Designing a nanobody against a Mycobacterium phosphatidylethanolamine-binding family protein

The target is a phosphatidylethanolamine-binding family protein from Mycobacterium.

Target sequence: MPPPLRWENVPPGTESLALVVDDPDAPAGLYVHWVVTGIPPSTTGIGDGPLPQGASVSLNSAGKAEYFGPCPPAGTGVHHYRFQLYALNQPLTLASSTPAREATETIAKAATAEARIVGLFGG

Starting nanobody, numbered sequentially along the chain: QVQLVESGGGLVQPGGRLRLSCAASGFTSSIESTQWYRQSPGTERELVAAIASLMGLIDYGDSVKGRFTISRDNAKTTVYLEMNSLKPEDTATYYCSAYSGRRFYWGRGTQVTVSS

A model of the two together, with the target as the first chain:
Amino acid sequence: MPPPLRWENVPPGTESLALVVDDPDAPAGLYVHWVVTGIPPSTTGIGDGPLPQGASVSLNSAGKAEYFGPCPPAGTGVHHYRFQLYALNQPLTLASSTPAREATETIAKAATAEARIVGLFGG
Amino acid sequence: QVQLVESGGGLVQPGGRLRLSCAASGFTSSIESTQWYRQSPGTERELVAAIASLMGLIDYGDSVKGRFTISRDNAKTTVYLEMNSLKPEDTATYYCSAYSGRRFYWGRGTQVTVSS
């Protein structure tokens, strides 16, 4: 289950939000755990219940439209998970069939602001 | 040059409160997030709370949710951890950490001891 996340002070002019959870330290390179688009700009948090109306989950790196939580292999050390909130000055809702790489690249190109928390897991 | 300085630790009774402060200085790249971790002897370092510099994105560790509050001042040079309803299990060294320029920076830590 994704951790509950909270935020505030979404930039003026924001038309939608996107959330990306990934792990740049995965053995095969960047691993995408969760991609959410279409989050209304009035939203102040996510993760404690159903997603906001209009939000869509695209494919994670396992090819499923869902959250895949941190589960680093034993003995591989500390993994850095990035929880990233993007503000976009345009509506953007990606299909649930959108591949993880395409989704994250599309979000990054369109974002006007981003917030990032990095969590440590494993060890 | 880069410094993270924790303060506010101490000895407190169960049910008590403390406020930790983390002052950041000397950073040449913007700080993306600031977090509090804690560690007791013989345990792994545990995330307590994290706050991003933009949009106030906040996450809490499960063990402190509802009892601890992370915040930052308007100048964004100091991050606070308000700790309420403290329990003996909260006894640990608390470390401030900052993520900047794709690197983690760590303070030296401040001790919090919750004991009757």
């Amino acid at each position: 289950m994704p951790p509950p996340l909270r935020w505030e002070n979404v930039p003026p002019g924001t038309e939608s939000l996107a959330l990306v959870v990934d792990d740049p330290d995965a053995p095969a390179g960047l691993y995408v755990h969760w991609v959410v688009t279409g989050i209304p700009p009035s939203t102040t948090g996510i993760g404690d219940g159903p997603l906001p109306q209009g939000a869509s989950v695209s494919l994670n790196s396992a090819g499923k439209a869902e959250y895949f939580g941190p589960c680093p292999p034993a003995g591989t050390g500390v993994h850095h998970y990035r929880f990233q909130l993007y503000a976009l000055n345009q509506p953007l809702t990606l299909a649930s069939s959108t591949p993880a790489r395409e989704a994250t690249e599309t979000i990054a190109k369109a974002a006007t602001a981003e917030a990032r928390i990095v969590g440590l897991f494993g060890g | 040059q880069v410094q993270l300085v924790e303060s506010g630790g101490g000895l407190v009774q169960p049910g008590g409160r403390l406020r930790l402060s983390c002052a950041a200085s000397g950073f040449t790249s913007s700080i993306e997030s600031t977090q509090w971790y804690r560690q007791s002897p013989g345990t792994e370092r545990e995330l307590v709370a994290a706050i991003a510099s933009l949009m106030g994105l906040i996450d809490y560790g499960d063990s402190v949710k509802g009892r601890f509050t992370i915040s930052r001042d308007n100048a964004k040079t100091t991050v606070y951890l308000e700790m309420n309803s403290l329990k003996p299990e909260d006894t640990a060294t608390y470390y401030c950490s900052a993520y900047s320029g794709r690197r983690f920076y760590w303070g030296r830590g401040t001790q919090v001891t919750v004991s009757s």

All structures and binding effects described here come from computation, not experiment.

The first variant changes the binder's alanine 52 to leucine. This CDR2 alanine only grazes the target's Ala115, Arg116 and Ile117. Binding is predicted to be greatly diminished, and the starting design remains the incumbent. No reliable bound arrangement emerges for the leucine variant. The likely explanation is that the alanine sits close to this target strand, with too little room for a larger, branched side chain.

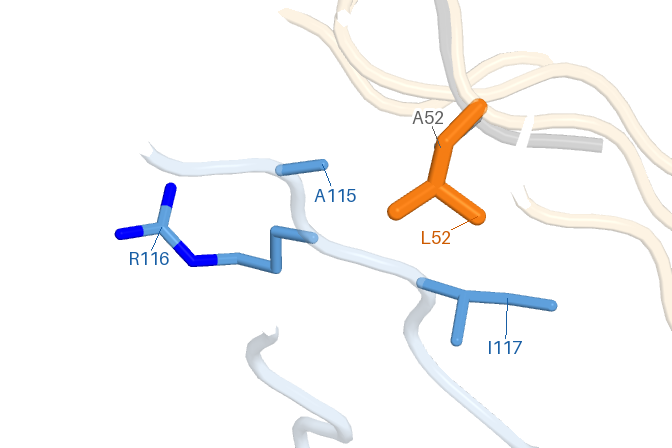
Alanine 52 to leucine beside target Ala115, Arg116 and Ile117, with the old side chain in gray, the new one in orange and target residues in blue. Here and below, any dashes link polar atoms that lie close in one sampled model; the discussion ignores those that don't recur across predictions.

Two CDR2 substitutions come together next: leucine 54 to isoleucine and glycine 56 to serine. The leucine lightly brushes target Glu114 and Ala115, and the glycine does the same to Arg6, Trp7 and Glu8. The predicted result is an improvement, and this variant becomes the incumbent. Ile54 now packs against target Glu114 and Ala115, and Ser56 against Glu8, although the binder's Met55 loses its contact with Glu114. Closer packing on either side of Met55 probably helps, but neither substitution can be credited separately.

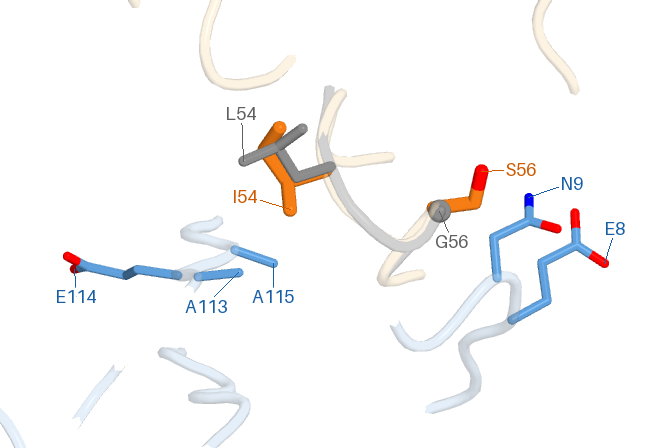
Leucine 54 to isoleucine and glycine 56 to serine, with target Glu8, Asn9, Ala113, Glu114 and Ala115.

Isoleucine 51 to threonine alters a CDR2 residue that has only marginal contact with target Ile117. Modelled recognition of the target is poorer, so the isoleucine stays. The threonine is just as marginal, and the binder's Lys65 even gains a salt bridge with target Asp48. The contacts don't explain the loss; perhaps the isoleucine supports the nanobody's own loop.

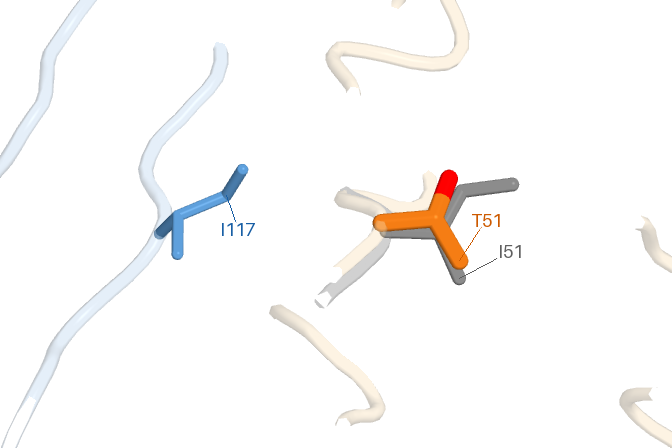
Isoleucine 51 to threonine, with target Ile117.

In CDR1, serine 33 to aspartate replaces a residue resting against target Ile117. One would expect this variant to bind about as tightly as the incumbent, which is retained. Asp33 keeps that packing, and both it and the binder's Gln35 gain hydrogen bonds to the backbone of target Val118. Meanwhile, binder Trp106 loses contact with target Leu120. The new bonds may merely offset that loss and the cost of taking a charged group out of water.

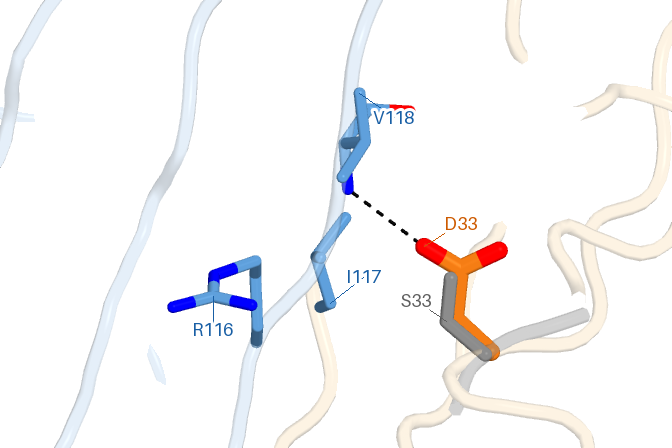
Serine 33 to aspartate, with target Arg116, Ile117 and Val118.

Isoleucine 58 to threonine concerns a CDR2 residue whose backbone hydrogen bonds to the backbone of target Arg6. The interface is predicted to become neither stronger nor weaker, and the incumbent stands. Thr58 preserves the bond, and binder Ser56 gains one to target Glu8. Both isoleucine and threonine branch at the beta carbon and favor an extended backbone, which may matter more here than hydrophobicity.

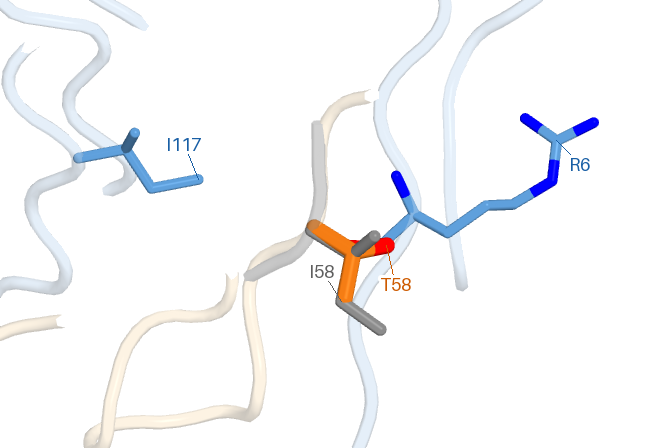
Isoleucine 58 to threonine, with target Arg6 and Ile117.

Now consider alanine 50 to tyrosine, where the CDR2 alanine lies against target Ile117. Predicted binding is sharply reduced, so the alanine is kept. The tyrosine actually touches more of the target, reaching Val118 and Gly119 as well as Ile117. A wider reach need not mean a better fit: the ring probably crowds a spot that suits a methyl group.

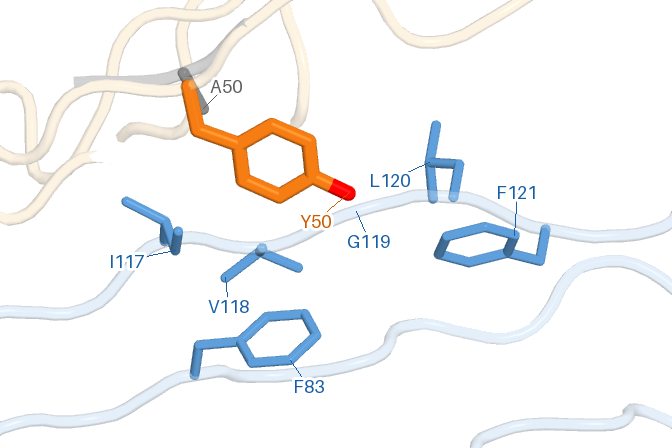
Alanine 50 to tyrosine, with target Phe83, Ile117, Val118, Gly119, Leu120 and Phe121.

Another variant pairs alanine 52 to leucine with serine 56 to threonine. In the incumbent, the alanine skims target Ala115, Arg116 and Ile117, while the serine packs against Glu8. The computed outcome is a major setback, and neither substitution is adopted. The complex cannot be modelled with confidence. Since Leu52 alone had the same effect on the starting design, it is the likely cause, and we learn little about Thr56.

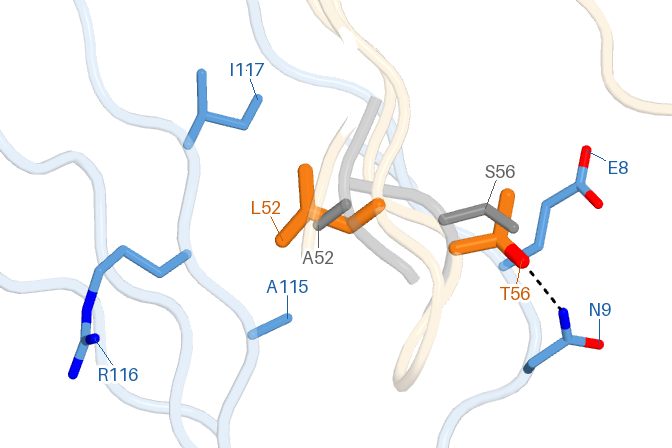
Alanine 52 to leucine and serine 56 to threonine, with target Glu8, Asn9, Ala115, Arg116 and Ile117.

Serine 56 to aspartate revisits the binder residue lying against target Glu8. Recognition is predicted to stay essentially intact, and the incumbent keeps its serine. Asp56 still packs there and adds a hydrogen bond to target Asn9, but it puts a negative charge close to that of Glu8. Binder Trp106 also comes away from target Leu120. Gains and losses plausibly cancel.

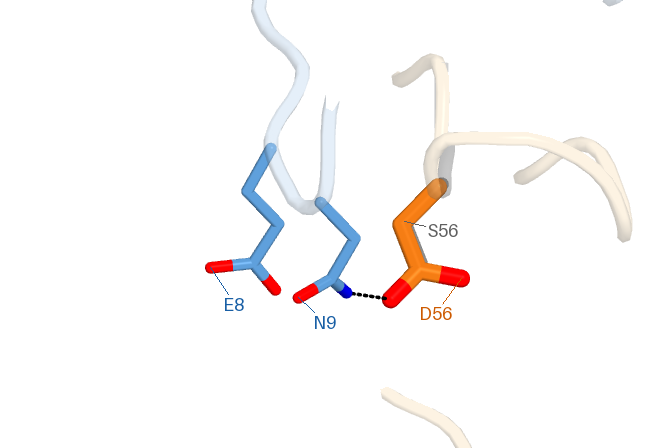
Serine 56 to aspartate, with target Glu8 and Asn9.

Isoleucine 58 to glycine removes the side chain from the binder residue that pairs with the backbone of target Arg6. This variant is expected to bind far more weakly than the incumbent and is dropped. Gly58 loses the hydrogen bond and only grazes target Pro4 and Arg6, and the nanobody shifts. Binder Met55 gives up its backbone bond with target Glu8 to Ile54 and leaves target Val10, while Ile54 leaves Glu114. New packing of binder Leu47 on target Phe121 and Met55 on Arg116 does not appear to compensate. Given that threonine is tolerated, glycine's flexibility probably undermines the extended shape needed for backbone pairing.

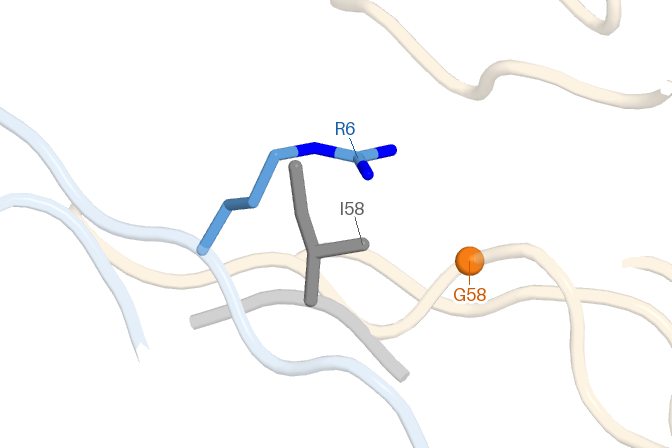
Isoleucine 58 to glycine near target Arg6, with the old binder laid onto the new pose.

Serine 33 to arginine puts a long, positively charged side chain where the binder's serine meets target Ile117. The interface is predicted to become much weaker, and the incumbent is unchanged. No dependable binding pose is found. Arginine may be too large for a site that accepts serine and aspartate, and repulsion from the nearby target Arg116 could add to the problem.

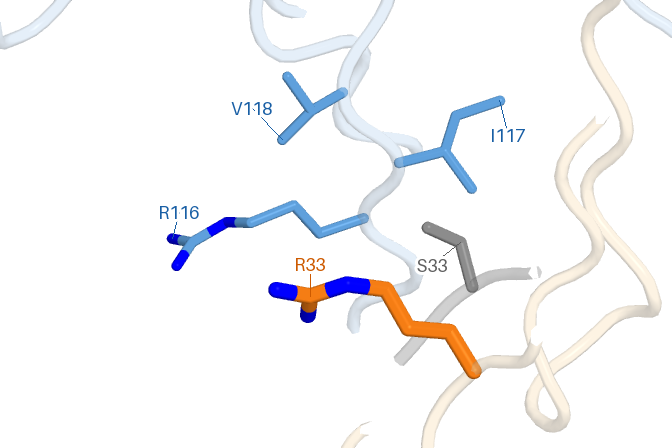
Serine 33 to arginine, with target Arg116, Ile117 and Val118.

In CDR3, tyrosine 99 to glutamine replaces a ring that packs against target Val118. Modelled binding is diminished, so the tyrosine stays. Gln99 hardly reaches the valine, and the salt bridge between binder Glu32 and target Arg116 disappears. The broad ring likely covers the hydrophobic valine better than a flexible polar chain can, and it may also help position CDR1.

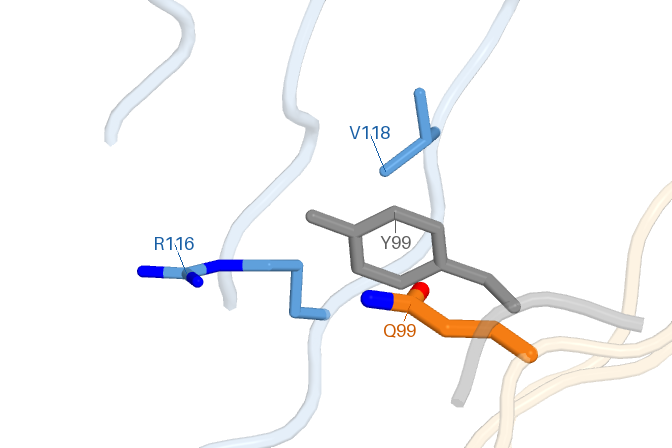
Tyrosine 99 to glutamine, with target Arg116 and Val118.

Serine 33 to valine makes the binder's small contact with target Ile117 a hydrophobic one. The prediction is a setback, and the serine is retained. Val33 still packs against Ile117, so the contacts offer no clear explanation. Taken with the aspartate and arginine variants, the result suggests a preference for a short polar side chain, perhaps because the target's backbone is so near.

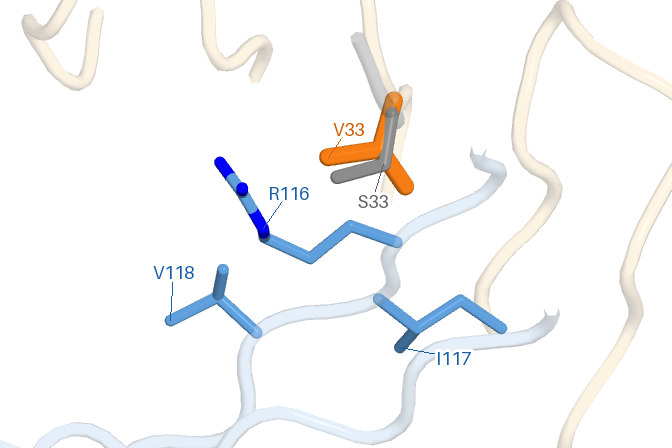
Serine 33 to valine, with target Arg116, Ile117 and Val118.

Aspartate 59 to methionine changes a charged CDR2 residue that sits against target Leu5. Predicted recognition is better, and this variant becomes the incumbent. Met59 packs against target Pro3, Phe83 and Ile117. Elsewhere, binder Gln35 gains a hydrogen bond to the backbone of target Val118, and binder Lys65 a salt bridge with target Asp48. Those two also appear in variants that bring no gain, so the likelier reason is that a flexible, nonpolar chain suits this hydrophobic patch better than a carboxylate.

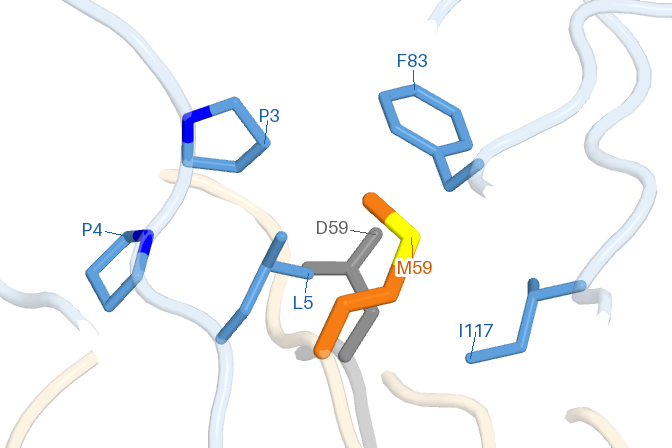
Aspartate 59 to methionine, with target Pro3, Pro4, Leu5, Phe83 and Ile117.

Phenylalanine 104 to histidine swaps a CDR3 ring that contacts target His80, Val118 and Leu120. One would expect about the same affinity as the incumbent, which keeps its phenylalanine. His104 retains the packing on Val118 and Leu120, loses His80, and hydrogen bonds to the backbone of Val118. The smaller, more polar ring seems to trade some packing for a bond of similar value.

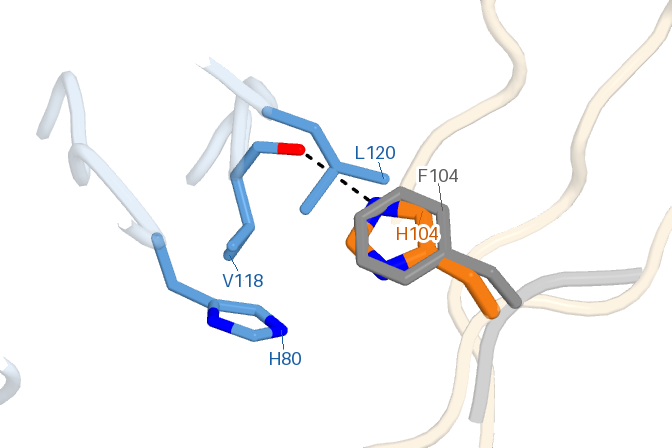
Phenylalanine 104 to histidine, with target His80, Val118 and Leu120.

Leucine 57 to phenylalanine enlarges a CDR2 side chain nestled among target Leu5, Trp7, Leu85, Ala115 and Ile117. The interface is predicted to become stronger, making this the new incumbent. Phe57 keeps those contacts and extends to target Leu19, Phe83 and Gln84. Binder Ile58 now packs against target Arg6, and binder Tyr60 both packs against target Pro4 and forms a backbone hydrogen bond with it, although Met55 loses touch with target Ala115. The ring appears to fill a hydrophobic pocket that leucine leaves partly empty.

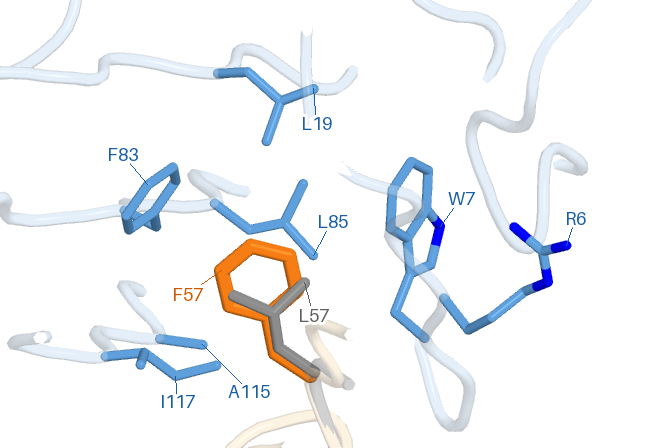
Leucine 57 to phenylalanine, with target Arg6, Trp7, Leu19, Phe83, Leu85, Ala115 and Ile117.

Phenylalanine 57 to tyrosine adds a hydroxyl to the binder ring sitting in that pocket, among target residues including Trp7, Leu19 and Phe83. Computed binding is essentially unaffected, and the phenylalanine stays. Tyr57 hydrogen bonds to the backbone of target Phe83 and contacts Arg116 but loses Leu19, while binder Met55 loses target Ala87. The hydrogen bond probably just repays the cost of burying the hydroxyl.

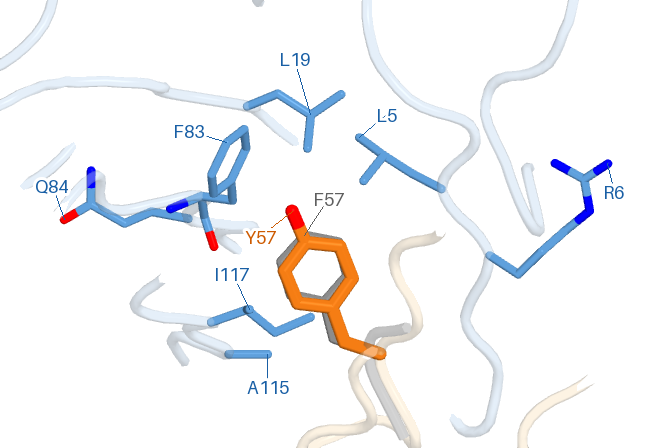
Phenylalanine 57 to tyrosine, with target Leu5, Arg6, Leu19, Phe83, Gln84, Ala115 and Ile117.

The best design overall carries leucine 54 to isoleucine, glycine 56 to serine, leucine 57 to phenylalanine and aspartate 59 to methionine, all in CDR2. It is predicted to bind far better than the starting nanobody, and its interface is modelled with confidence.

Final sequence: QVQLVESGGGLVQPGGRLRLSCAASGFTSSIESTQWYRQSPGTERELVAAIASIMSFIMYGDSVKGRFTISRDNAKTTVYLEMNSLKPEDTATYYCSAYSGRRFYWGRGTQVTVSS

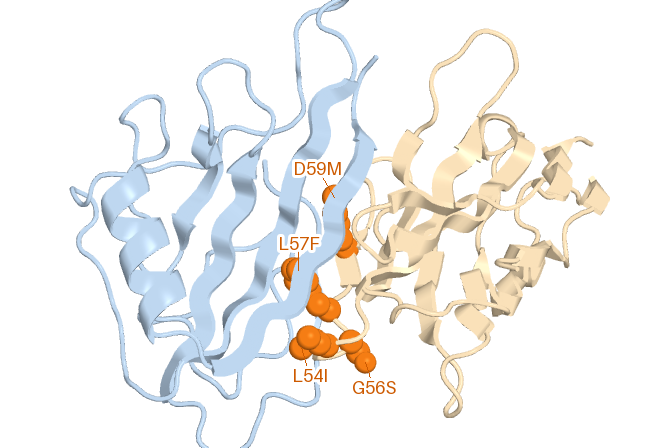
The whole final complex, with the target in pale blue, the binder in pale orange and side chains that differ from the start as orange spheres.

For this target, the predictions favor a CDR2 that combines backbone pairing with hydrophobic packing. Binder Met55, Ile58 and Tyr60 pair with the backbone of target Glu8, Arg6 and Pro4, and position 58 does well with a beta-branched residue. Position 57 wants an aromatic ring for the pocket around target Trp7, Phe83 and Leu85, and position 59 prefers methionine to aspartate for the neighboring patch. Met55 covers target Val10, Pro11, Leu85 and Ala87, flanked by Ile54 and Ser56, which are favored as a pair.

Beyond CDR2, the modelled interface benefits from a ring at binder position 99 over target Val118 and accepts phenylalanine or histidine at 104. Binder Glu32 forms a salt bridge with target Arg116, while framework Tyr37, Arg45 and Trp106 gather around target Leu120. Near target Ile117, the predictions favor keeping the binder's alanines at 50 and 52, isoleucine at 51 and a short polar residue at 33. They argue against bulk at 50 or 52, threonine at 51, arginine or valine at 33, glycine at 58 and glutamine at 99.